# A lysine between two chains: worked mutants of an antibody Fv

One lysine on a helix of the target draws both antibody chains at once, and much of this interface is arranged around it. The target is a stress-response A/B barrel domain-containing protein from bacteria.

Target sequence: MIKHIVMWKLKDEAEGNSKAENAKIIKNSLEDLKEKINEIVHLEVGIDVNKSEQAYDVVLYSTFNSLEDLDSYQKNPDHVKAGYFVKKVASSRVVVDYEV

Starting antibody, heavy then light: VH: DVQLQESGPSLVKPSQTLSLTCSVTGDSIKIGQYSWIRKFPGNRLEYMGYVYLMLIIEYNPSLKSRISITRDTSKNQYYLDLNSVTTEDTATYYCANDNTGYWGQGTLVTVSA VL: DIVLTQSPATLSVTPGNSVSLSCRASQSVSHRLHWYQQKSHESPRLLIKYGSRRASGIPSRFRGRGRGTRFRLSINSVETEDFGMYFCQQSFTDISTFGGGTKLEIK

Here is the predicted structure of the unmutated complex.
């Protein structure tokens, strides 16, 4: 199984919304994908609460059966659509994909 | 628990623009996908188009460039404009949240001279 | 365009009996098929989403099954409030399409 972990820093304001509002929109939009995309085994989105010096703002924590399924997920039109919003409001992105 | 309510004129003359408002309560239109759907006499349903996350707007190709969907987040409303209507546009118009499957009660719009 | 063909067009049933409604897609829609009920003078009500998941508040007598091109909605022990129109909708394509409907009426 593959863990797909993504972290974003968000712009302070974007798309007419605060960072906090955009974090909630990302959470709802990505978590909605679980019903839409069969390749998702597990998916949750977390919003940082500690706000430490090195903290990111939002994390995607997800599980796929294989790298092929992860690739299908990333190319899925519903994922691409939600990702367009994320790209508009995020200032940086990091990712780790690892086997379990 | 999203609630949707359509409003606008019930009668429109041919060649005019049909304009409808969807008022949304119980959730923000900033989240999810909101659509317009119409039901013709004879029970045929047509998905007209949507707005997603206030950013992505897509239209049914059959409506070409006649359709416009806009929104106002400060009022939690989104709108339908259908230009150059004919009697074939007579239908009950619904707004809907595509994520929850909740529809408004619908509004009958008759296109007649 | 993905065409959804519903059959039968009309289904007459005595309350208490069970029925099965068909929706066939012209090409695969995966699991992206949904069922709505519309009673006279009411808005459509989502019954089943994604082929088989009952929407919130929908009685267990409504059951959906299918994937790909063939889908069915079963209603066990039809109740008098169940009469009305039933539509399938696909959300596989960006712009959805609907079936022509099945009218469920009292026999």
């Amino acid at each position: 199984m593959i863990k797909h972990i993504v972290m974003w820093k968000l712009k302070d304001e974007a798309e007419g919304n605060s960072k906090a509002e955009n974090a909630k929109i990302i959470k709802n939009s990505l978590e909605d994908l679980k019903e839409k995309i069969n390749e998702i085994v597990h998916l949750e989105v977390g919003i940082d609460v500690n706000k430490s010096e090195q903290a990111y703002d939002v994390v995607l924590y997800s599980t796929f059966n294989s790298l092929e399924d992860l690739d299908s997920y990333q190319k899925n039109p519903d994922h691409v659509k939600a990702g367009y919003f994320v790209k508009k409001v995020a200032s940086s992105r990091v990712v780790v994909d690892y086997e379990v | 628990d999203v609630q949707l309510q359509e409003s606008g004129p019930s009668l429109v003359k041919p060649s005019q623009t049909l304009s409808l408002t969807c008022s949304v309560t119980g959730d923000s239109i900033k989240i999810g996908q909101y659509s317009w759907i119409r039901k013709f006499p004879g029970n045929r349903l047509e998905y007209m188009g949507y707005v997603y996350l206030m950013l992505i707007i897509e239209y049914n190709p059959s409506l070409k460039s006649r359709i416009s969907i806009t929104r106002d987040t400060s009022k939690n409303q989104y709108y339908l404009d259908l230009n150059s209507v004919t009697t074939e546009d007579t239908a009950t118009y619904y707004c809907a949240n595509d994520n929850t499957g909740y529809w408004g009660q619908g509004t009958l719009v008759t296109v007649s001279a | 365009d993905i065409v959804l063909t519903q059959s039968p067009a009309t289904l007459s049933v005595t309350p208490g009996n069970s029925v099965s409604l068909s929706c066939r897609a012209s090409q695969s829609v995966s699991h992206r098929l949904h069922w709505y009920q519309q009673k006279s003078h009411e808005s459509p009500r989502l019954l089943i989403k994604y082929g088989s998941r009952r929407a919130s508040g929908i009685p267990s007598r409504f059951r959906g099954r299918g994937r790909g091109t063939r889908f069915r909605l079963s209603i066990n022990s039809v109740e008098t409030e169940d009469f009305g129109m039933y539509f399938c909708q696909q959300s596989f394509t960006d712009i959805s399409t609907f079936g022509g409907g099945t009218k469920l009426e009292i026999k």

That lysine is target K81. In the starting model, heavy Q33 and heavy Y50 hydrogen-bond to it, heavy Y50, Y52 and I56 pack against it, and light D94 forms a salt bridge with it. Nearby, heavy L53 and L55 cover a greasy patch that includes target I25 and F85, while the light chain works mainly around target E35 and K36.

Every effect reported here rests on how a structure prediction model judges the interface, so structures and outcomes alike are computed, not measured. Residues are numbered sequentially along each chain. Each mutant is compared with the baseline, meaning the best design so far.

## Heavy L53D with light R53F

Q: Heavy L53, in CDR-H2, packs on target I25 and F85. Light R53, in CDR-L2, packs on target E35 and forms a salt bridge with it. Does the L53D and R53F mutant retain less predicted affinity for the target than the baseline?

A: Yes, it is predicted to retain far less, and the baseline stands. The model settles on no trustworthy placement, so no new contacts can be read. A likely reason is that D53 puts a charge where the target is greasy, though R53F also gives up a charge partner for E35, and the two effects are not separated.

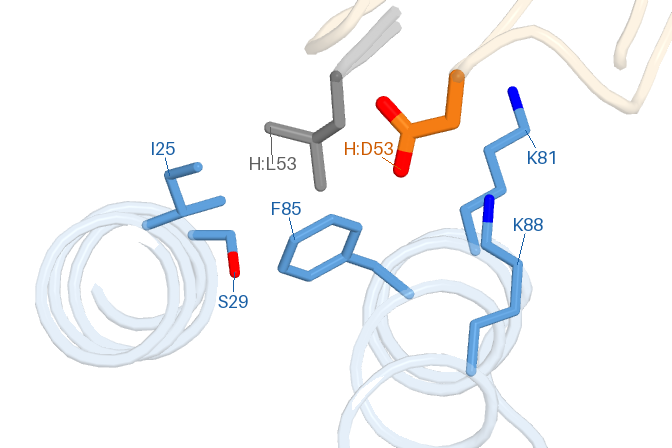
Heavy L53D near target I25, S29, K81, F85 and K88, with the old side chain gray, the new one orange and the target's residues blue. Here and below, any dashes link polar atoms that lie close in one sampled model; only those that persist from model to model count as bonds in the text.

## Heavy E58S with light R53K

Q: Heavy E58, in CDR-H2, has no steady contact with the target. Light R53 packs on target E35 and bridges to it. Has the E58S and R53K mutant improved predicted binding to the target?

A: Yes, predicted binding improves, and both replacements carry forward. Light K53 keeps the salt bridge with E35, as its positive charge allows, but not the packing. Heavy S58 still touches nothing steadily, and light D94 loses its bridge to K81. These contacts don't explain the gain, and neither replacement can be credited alone.

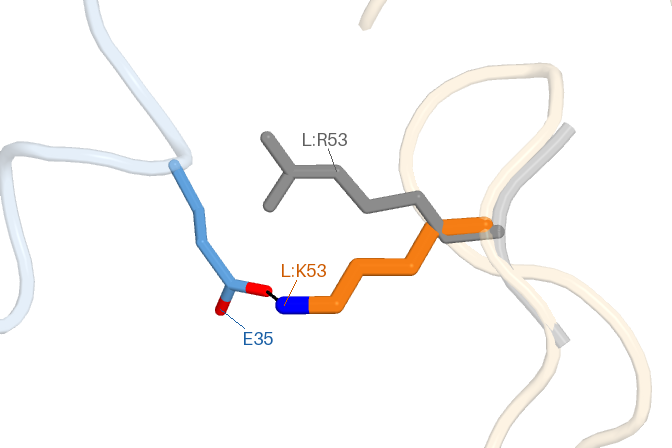
Light R53K beside target E35.

## Heavy K30E with heavy I56L

Q: Heavy K30, in CDR-H1, hydrogen-bonds to target N17 and forms a salt bridge with target E21. Heavy I56, in CDR-H2, packs on target K81 and Y84. Does the K30E and I56L mutant lose or gain predicted affinity relative to the baseline?

A: It loses a great deal of predicted affinity, and the baseline stands. L56 keeps both of its neighbors, but E30 has only faint contact with N17 and I25. The likely reason is charge: a glutamate can't replace a lysine opposite E21. Contacts made by heavy I31, heavy L55 and light K53 also weaken.

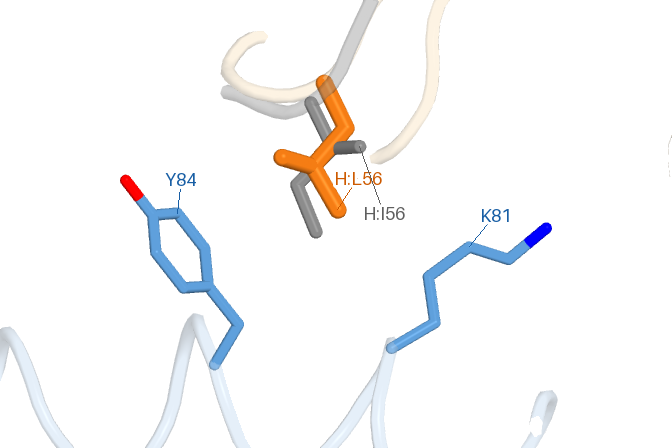
Heavy I56L beside target K81 and Y84.

## Heavy Y34W

Q: Heavy Y34, in CDR-H1, has no steady contact with the target. Does the Y34W mutant retain less predicted affinity than the baseline?

A: No, it is predicted to hold more, and W34 carries forward. As the only replacement here, it earns the credit, yet W34 touches the target no more than Y34 did. Any benefit is presumably indirect, and the contacts don't show how it arises.

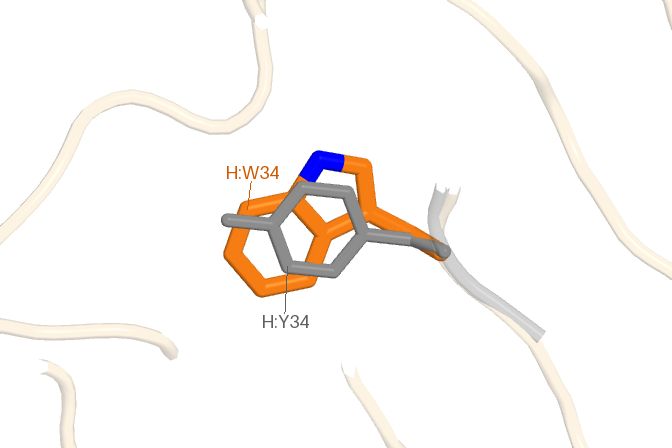
Heavy Y34W, with no target residue close enough to be drawn.

## Heavy Y52F with heavy L53G

Q: In CDR-H2, heavy Y52 packs on target K81 and A82, and its neighbor L53 packs on target I25 and F85. Has the Y52F and L53G mutant improved predicted binding?

A: No, predicted binding declines, and the baseline stands. F52 keeps K81 but loses A82, and G53 holds nothing steadily. Heavy L55 gains packing on target E15, which doesn't make up the difference. Glycine has no side chain to cover the greasy patch, a likely part of the loss.

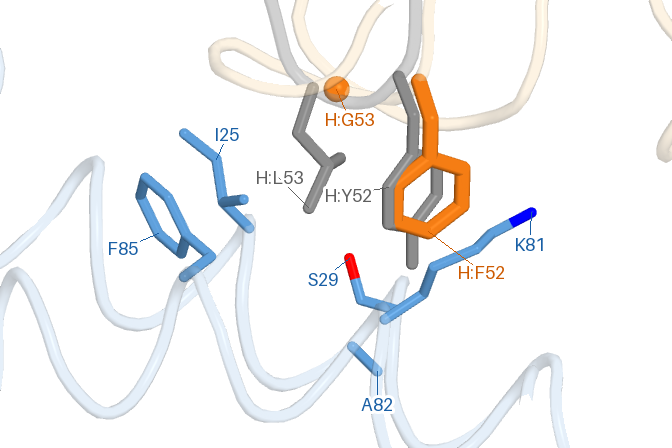
Heavy Y52F and L53G near target I25, S29, K81, A82 and F85.

## Light Y50F

Q: Light Y50, in CDR-L2, packs on target E35 and K36. Does the Y50F mutant lose or gain predicted affinity relative to the baseline?

A: Neither, to any clear degree: the two are predicted to be about equal, and the baseline stays as it is. F50 packs on the same two residues, which suggests that the ring matters here more than the hydroxyl.

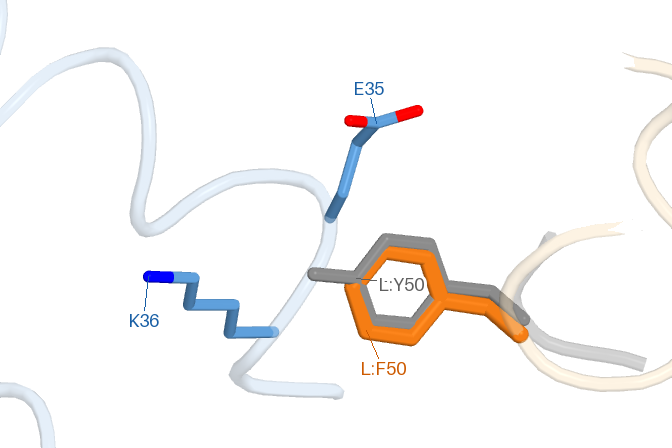
Light Y50F beside target E35 and K36.

## Heavy Y50E with light K53N

Q: Heavy Y50, in CDR-H2, hydrogen-bonds to target K81. Light K53 holds its salt bridge with target E35. Does the Y50E and K53N mutant retain less predicted affinity than the baseline?

A: Yes, it is predicted to retain far less, and the baseline stands. E50 finds no steady contact, despite being an acid near a lysine, and the uncharged N53 only grazes E35. Heavy Q33 also loses its hydrogen bond to K81, and heavy L53 its packing on I25. Losing a ring on one chain and a charge on the other may both contribute.

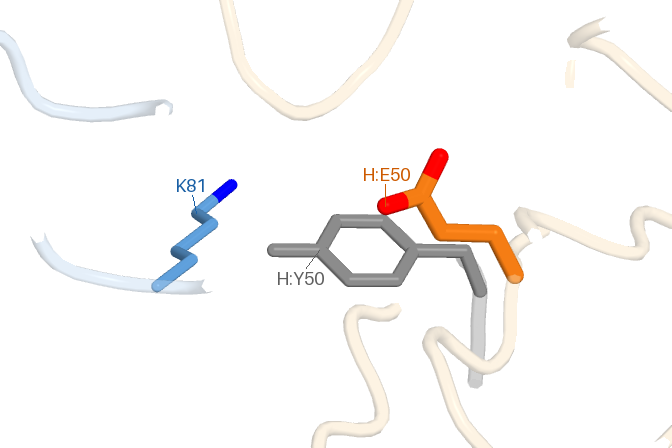
Heavy Y50E beside target K81.

## Heavy I31F with heavy M54A

Q: Heavy I31, in CDR-H1, packs on target I25 and N28. Heavy M54, in CDR-H2, has no steady contact with the target. Has the I31F and M54A mutant improved predicted binding?

A: Yes, predicted binding improves, and both replacements carry forward. F31 keeps I25 and N28 and adds E21 and K24, probably because its side chain is larger. A54 still touches nothing steadily, while heavy K30 now packs on N17. The contacts point toward F31, but A54 was not tested apart from it.

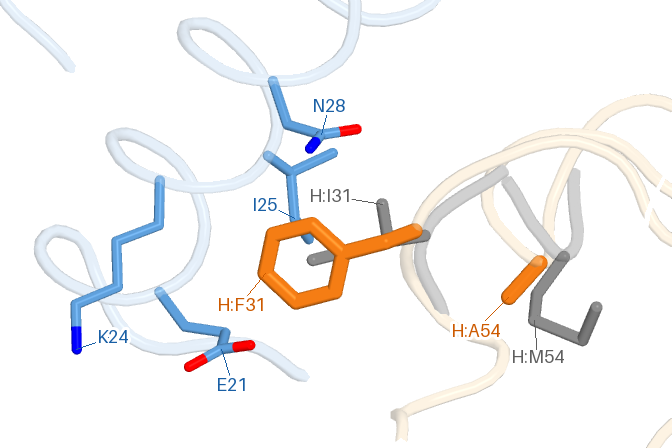
Heavy I31F and M54A near target E21, K24, I25 and N28.

## Heavy Y52F with heavy L53I

Q: Heavy Y52 packs on target K81 and A82, and heavy L53 now reaches target I25, S29 and F85. Does the Y52F and L53I mutant lose or gain predicted affinity relative to the baseline?

A: It loses predicted affinity, and the baseline stands. F52 again keeps K81 without A82, and I53 keeps I25 and F85 without S29. Packing by heavy K30, Y50 and L55 thins as well. Isoleucine is as greasy as leucine, so the difference in shape may matter, but Y52F could share the blame.

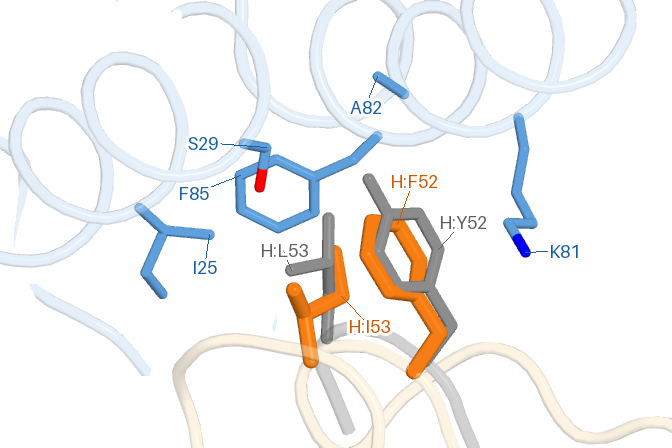
Heavy Y52F and L53I near target I25, S29, K81, A82 and F85.

## Heavy L55G

Q: Heavy L55, in CDR-H2, packs on target Y84 and F85. Does the L55G mutant retain less predicted affinity than the baseline?

A: Yes, it is predicted to retain far less, and the baseline stands. G55 has no steady contact. Heavy A54 picks up packing on E15 and F85, but too little to compensate. With only one replacement made, the loss traces to position 55, most likely to the missing greasy side chain.

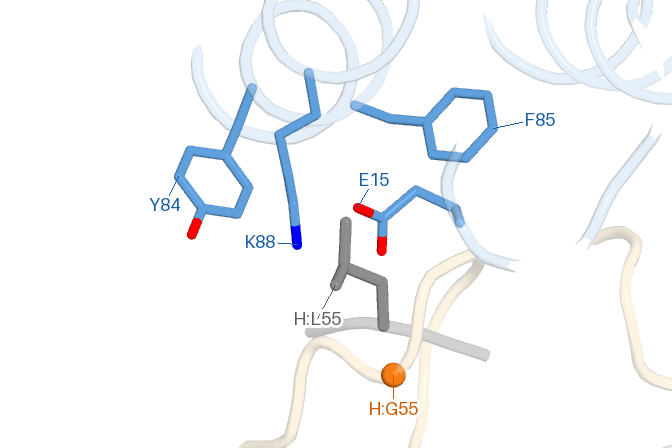
Heavy L55G near target E15, Y84, F85 and K88.

## Heavy F31Q with heavy Y50D

Q: Heavy F31 packs on target E21, K24, I25 and N28. Heavy Y50 hydrogen-bonds to target K81 and packs on it. Has the F31Q and Y50D mutant improved predicted binding?

A: No, predicted binding declines sharply, and the baseline stands. The model gives no placement it can trust, so new contacts can't be described. Both replacements remove an aromatic ring from the interface, which plausibly hurts, but their shares can't be told apart.

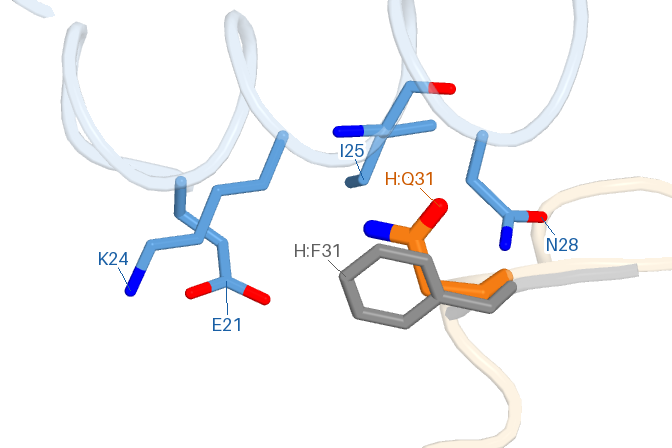
Heavy F31Q, laid onto the earlier design's pose, near target E21, K24, I25 and N28.

## Heavy Y52R with light Y50Q

Q: Heavy Y52 packs on target K81 and A82, and light Y50 packs on target E35 and K36. Does the Y52R and Y50Q mutant lose or gain predicted affinity relative to the baseline?

A: It loses a great deal of predicted affinity, and the baseline stands. Again no reliable placement emerges. R52 would bring a positive charge toward K81, a likely source of repulsion, while Q50 removes a ring from the light chain's side. Either could matter.

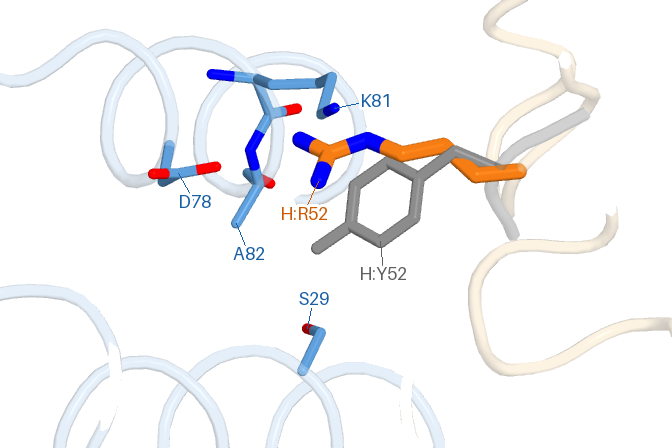
Heavy Y52R, laid onto the earlier design's pose, near target S29, D78, K81 and A82.

## Light R32K

Q: Light R32, in CDR-L1, hydrogen-bonds to the backbone of target K36, packs on K36 and forms a salt bridge with target D78. Does the R32K mutant retain less predicted affinity than the baseline?

A: No, it is predicted to retain about the same, and the baseline stays as it is. K32 reproduces all three contacts, consistent with its keeping the positive charge.

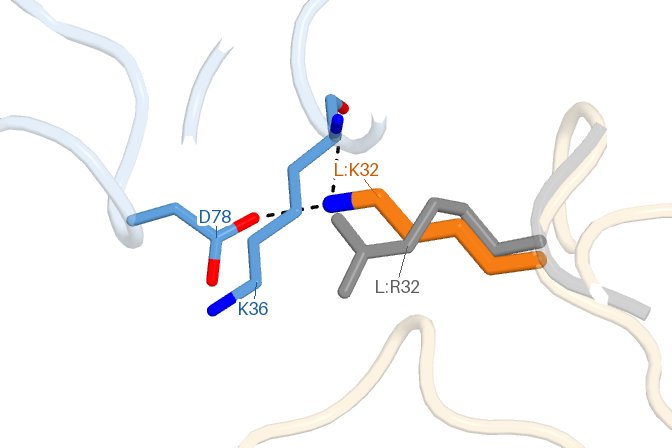
Light R32K beside target K36 and D78.

## Heavy Y52N with heavy L53V

Q: Heavy Y52 packs on target K81 and A82, and heavy L53 packs on target I25, S29 and F85. Has the Y52N and L53V mutant improved predicted binding?

A: No, predicted binding falls far below the baseline, which stands. N52 has no steady contact, and V53 keeps only I25. Heavy Q33 loses its hydrogen bond to K81, and packing by heavy Y50 and L55 shrinks, though A54 gains F85. Both new side chains are smaller, so they probably cover less of the target.

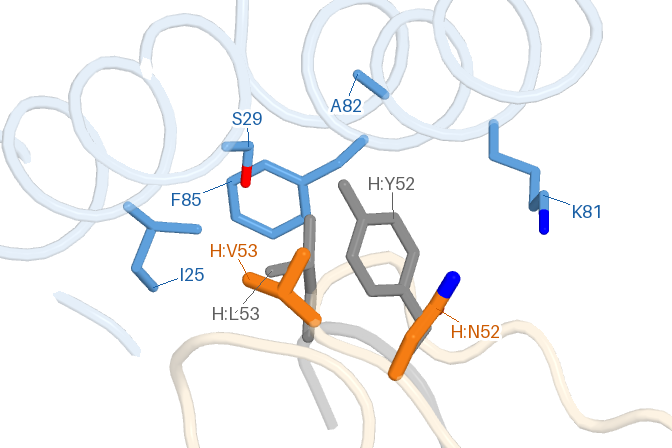
Heavy Y52N and L53V near target I25, S29, K81, A82 and F85.

## Heavy Y50R

Q: Heavy Y50 hydrogen-bonds to target K81 and packs on it. Does the Y50R mutant lose or gain predicted affinity relative to the baseline?

A: It loses a great deal of predicted affinity, and the baseline stands. R50 sits close to K81 with the same positive charge, so repulsion is a likely cause, on top of the lost tyrosine contacts. This replacement stands alone, so the loss belongs to it.

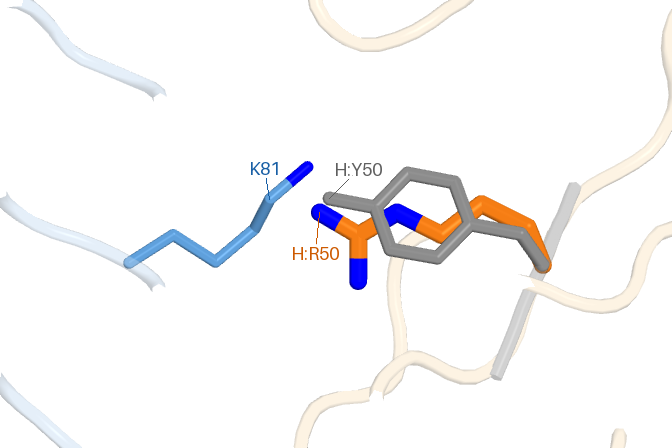
Heavy Y50R beside target K81.

## Heavy G32P with heavy L53I

Q: Heavy G32, in CDR-H1, only grazes target N28, while heavy L53 packs on target I25, S29 and F85. Does the G32P and L53I mutant retain less predicted affinity than the baseline?

A: Yes, it is predicted to retain far less, and the baseline stands. P32 makes only faint contact with N28 and D32, and I53 again loses S29. Heavy K30 trades N17 for I25, and L55 loses F85. Proline is rigid and may disturb the loop, but the contacts don't prove it.

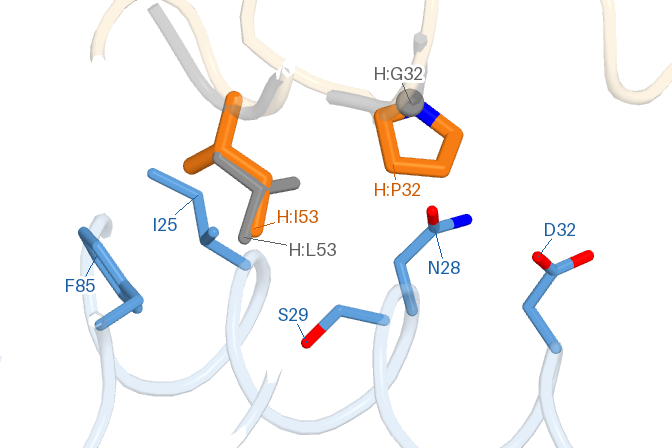
Heavy G32P and L53I near target I25, N28, S29, D32 and F85.

## Heavy L53D with heavy N99D

Q: Heavy L53 packs on target I25, S29 and F85, and heavy N99, in CDR-H3, hydrogen-bonds to target D32. Has the L53D and N99D mutant improved predicted binding?

A: No, predicted binding declines sharply, and the baseline stands. No dependable placement comes out. D53 sets a charge against a greasy patch, and D99 would face D32 with a like charge; either may contribute.

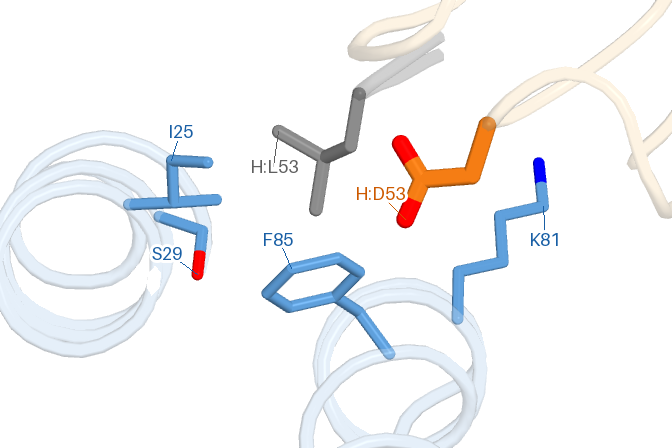
Heavy L53D near target I25, S29, K81 and F85.

## The design that remains

The overall best is the mutant that adds heavy I31F and M54A to heavy Y34W, heavy E58S and light R53K. It is predicted to bind far better than the starting antibody. Whether it really binds is unknown.

Final antibody, heavy then light: VH: DVQLQESGPSLVKPSQTLSLTCSVTGDSIKFGQWSWIRKFPGNRLEYMGYVYLALIISYNPSLKSRISITRDTSKNQYYLDLNSVTTEDTATYYCANDNTGYWGQGTLVTVSA VL: DIVLTQSPATLSVTPGNSVSLSCRASQSVSHRLHWYQQKSHESPRLLIKYGSKRASGIPSRFRGRGRGTRFRLSINSVETEDFGMYFCQQSFTDISTFGGGTKLEIK

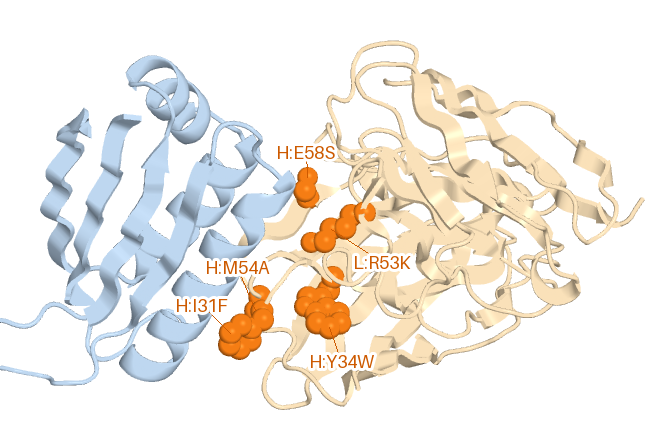
The whole final complex, with the target pale blue, the binder pale orange and the side chains that differ from the start shown as orange spheres.

## What this target wants from a binder

Around target K81, the predictions favor a tyrosine at heavy 50. Glutamate, aspartate and arginine all do far worse there, and arginine does so on its own. Heavy Y52 also appears worth keeping: phenylalanine, asparagine and arginine all accompany losses, though always beside a second replacement.

Over the greasy patch at target I25, Y84 and F85, the predictions favor leucine at heavy 53 and 55. Glycine at 55 is clearly costly by itself. At 53, aspartate, glycine, isoleucine and valine all come with losses, but never alone. At heavy 31, a large aromatic side chain looks promising, with M54A sharing the credit.

At the charged edges, the predictions favor matching opposites: a positive side chain at light 53 facing target E35, one at light 32 facing D78, and probably lysine at heavy 30 near E21. Lysine serves as well as arginine at light 32, and phenylalanine as well as tyrosine at light 50.

What to avoid, then, is a charge against the greasy patch, a positive charge beside K81, and small side chains where leucine does the covering. Heavy Y34W is a reminder that a residue without target contact can still shift the prediction, for reasons the contacts leave open.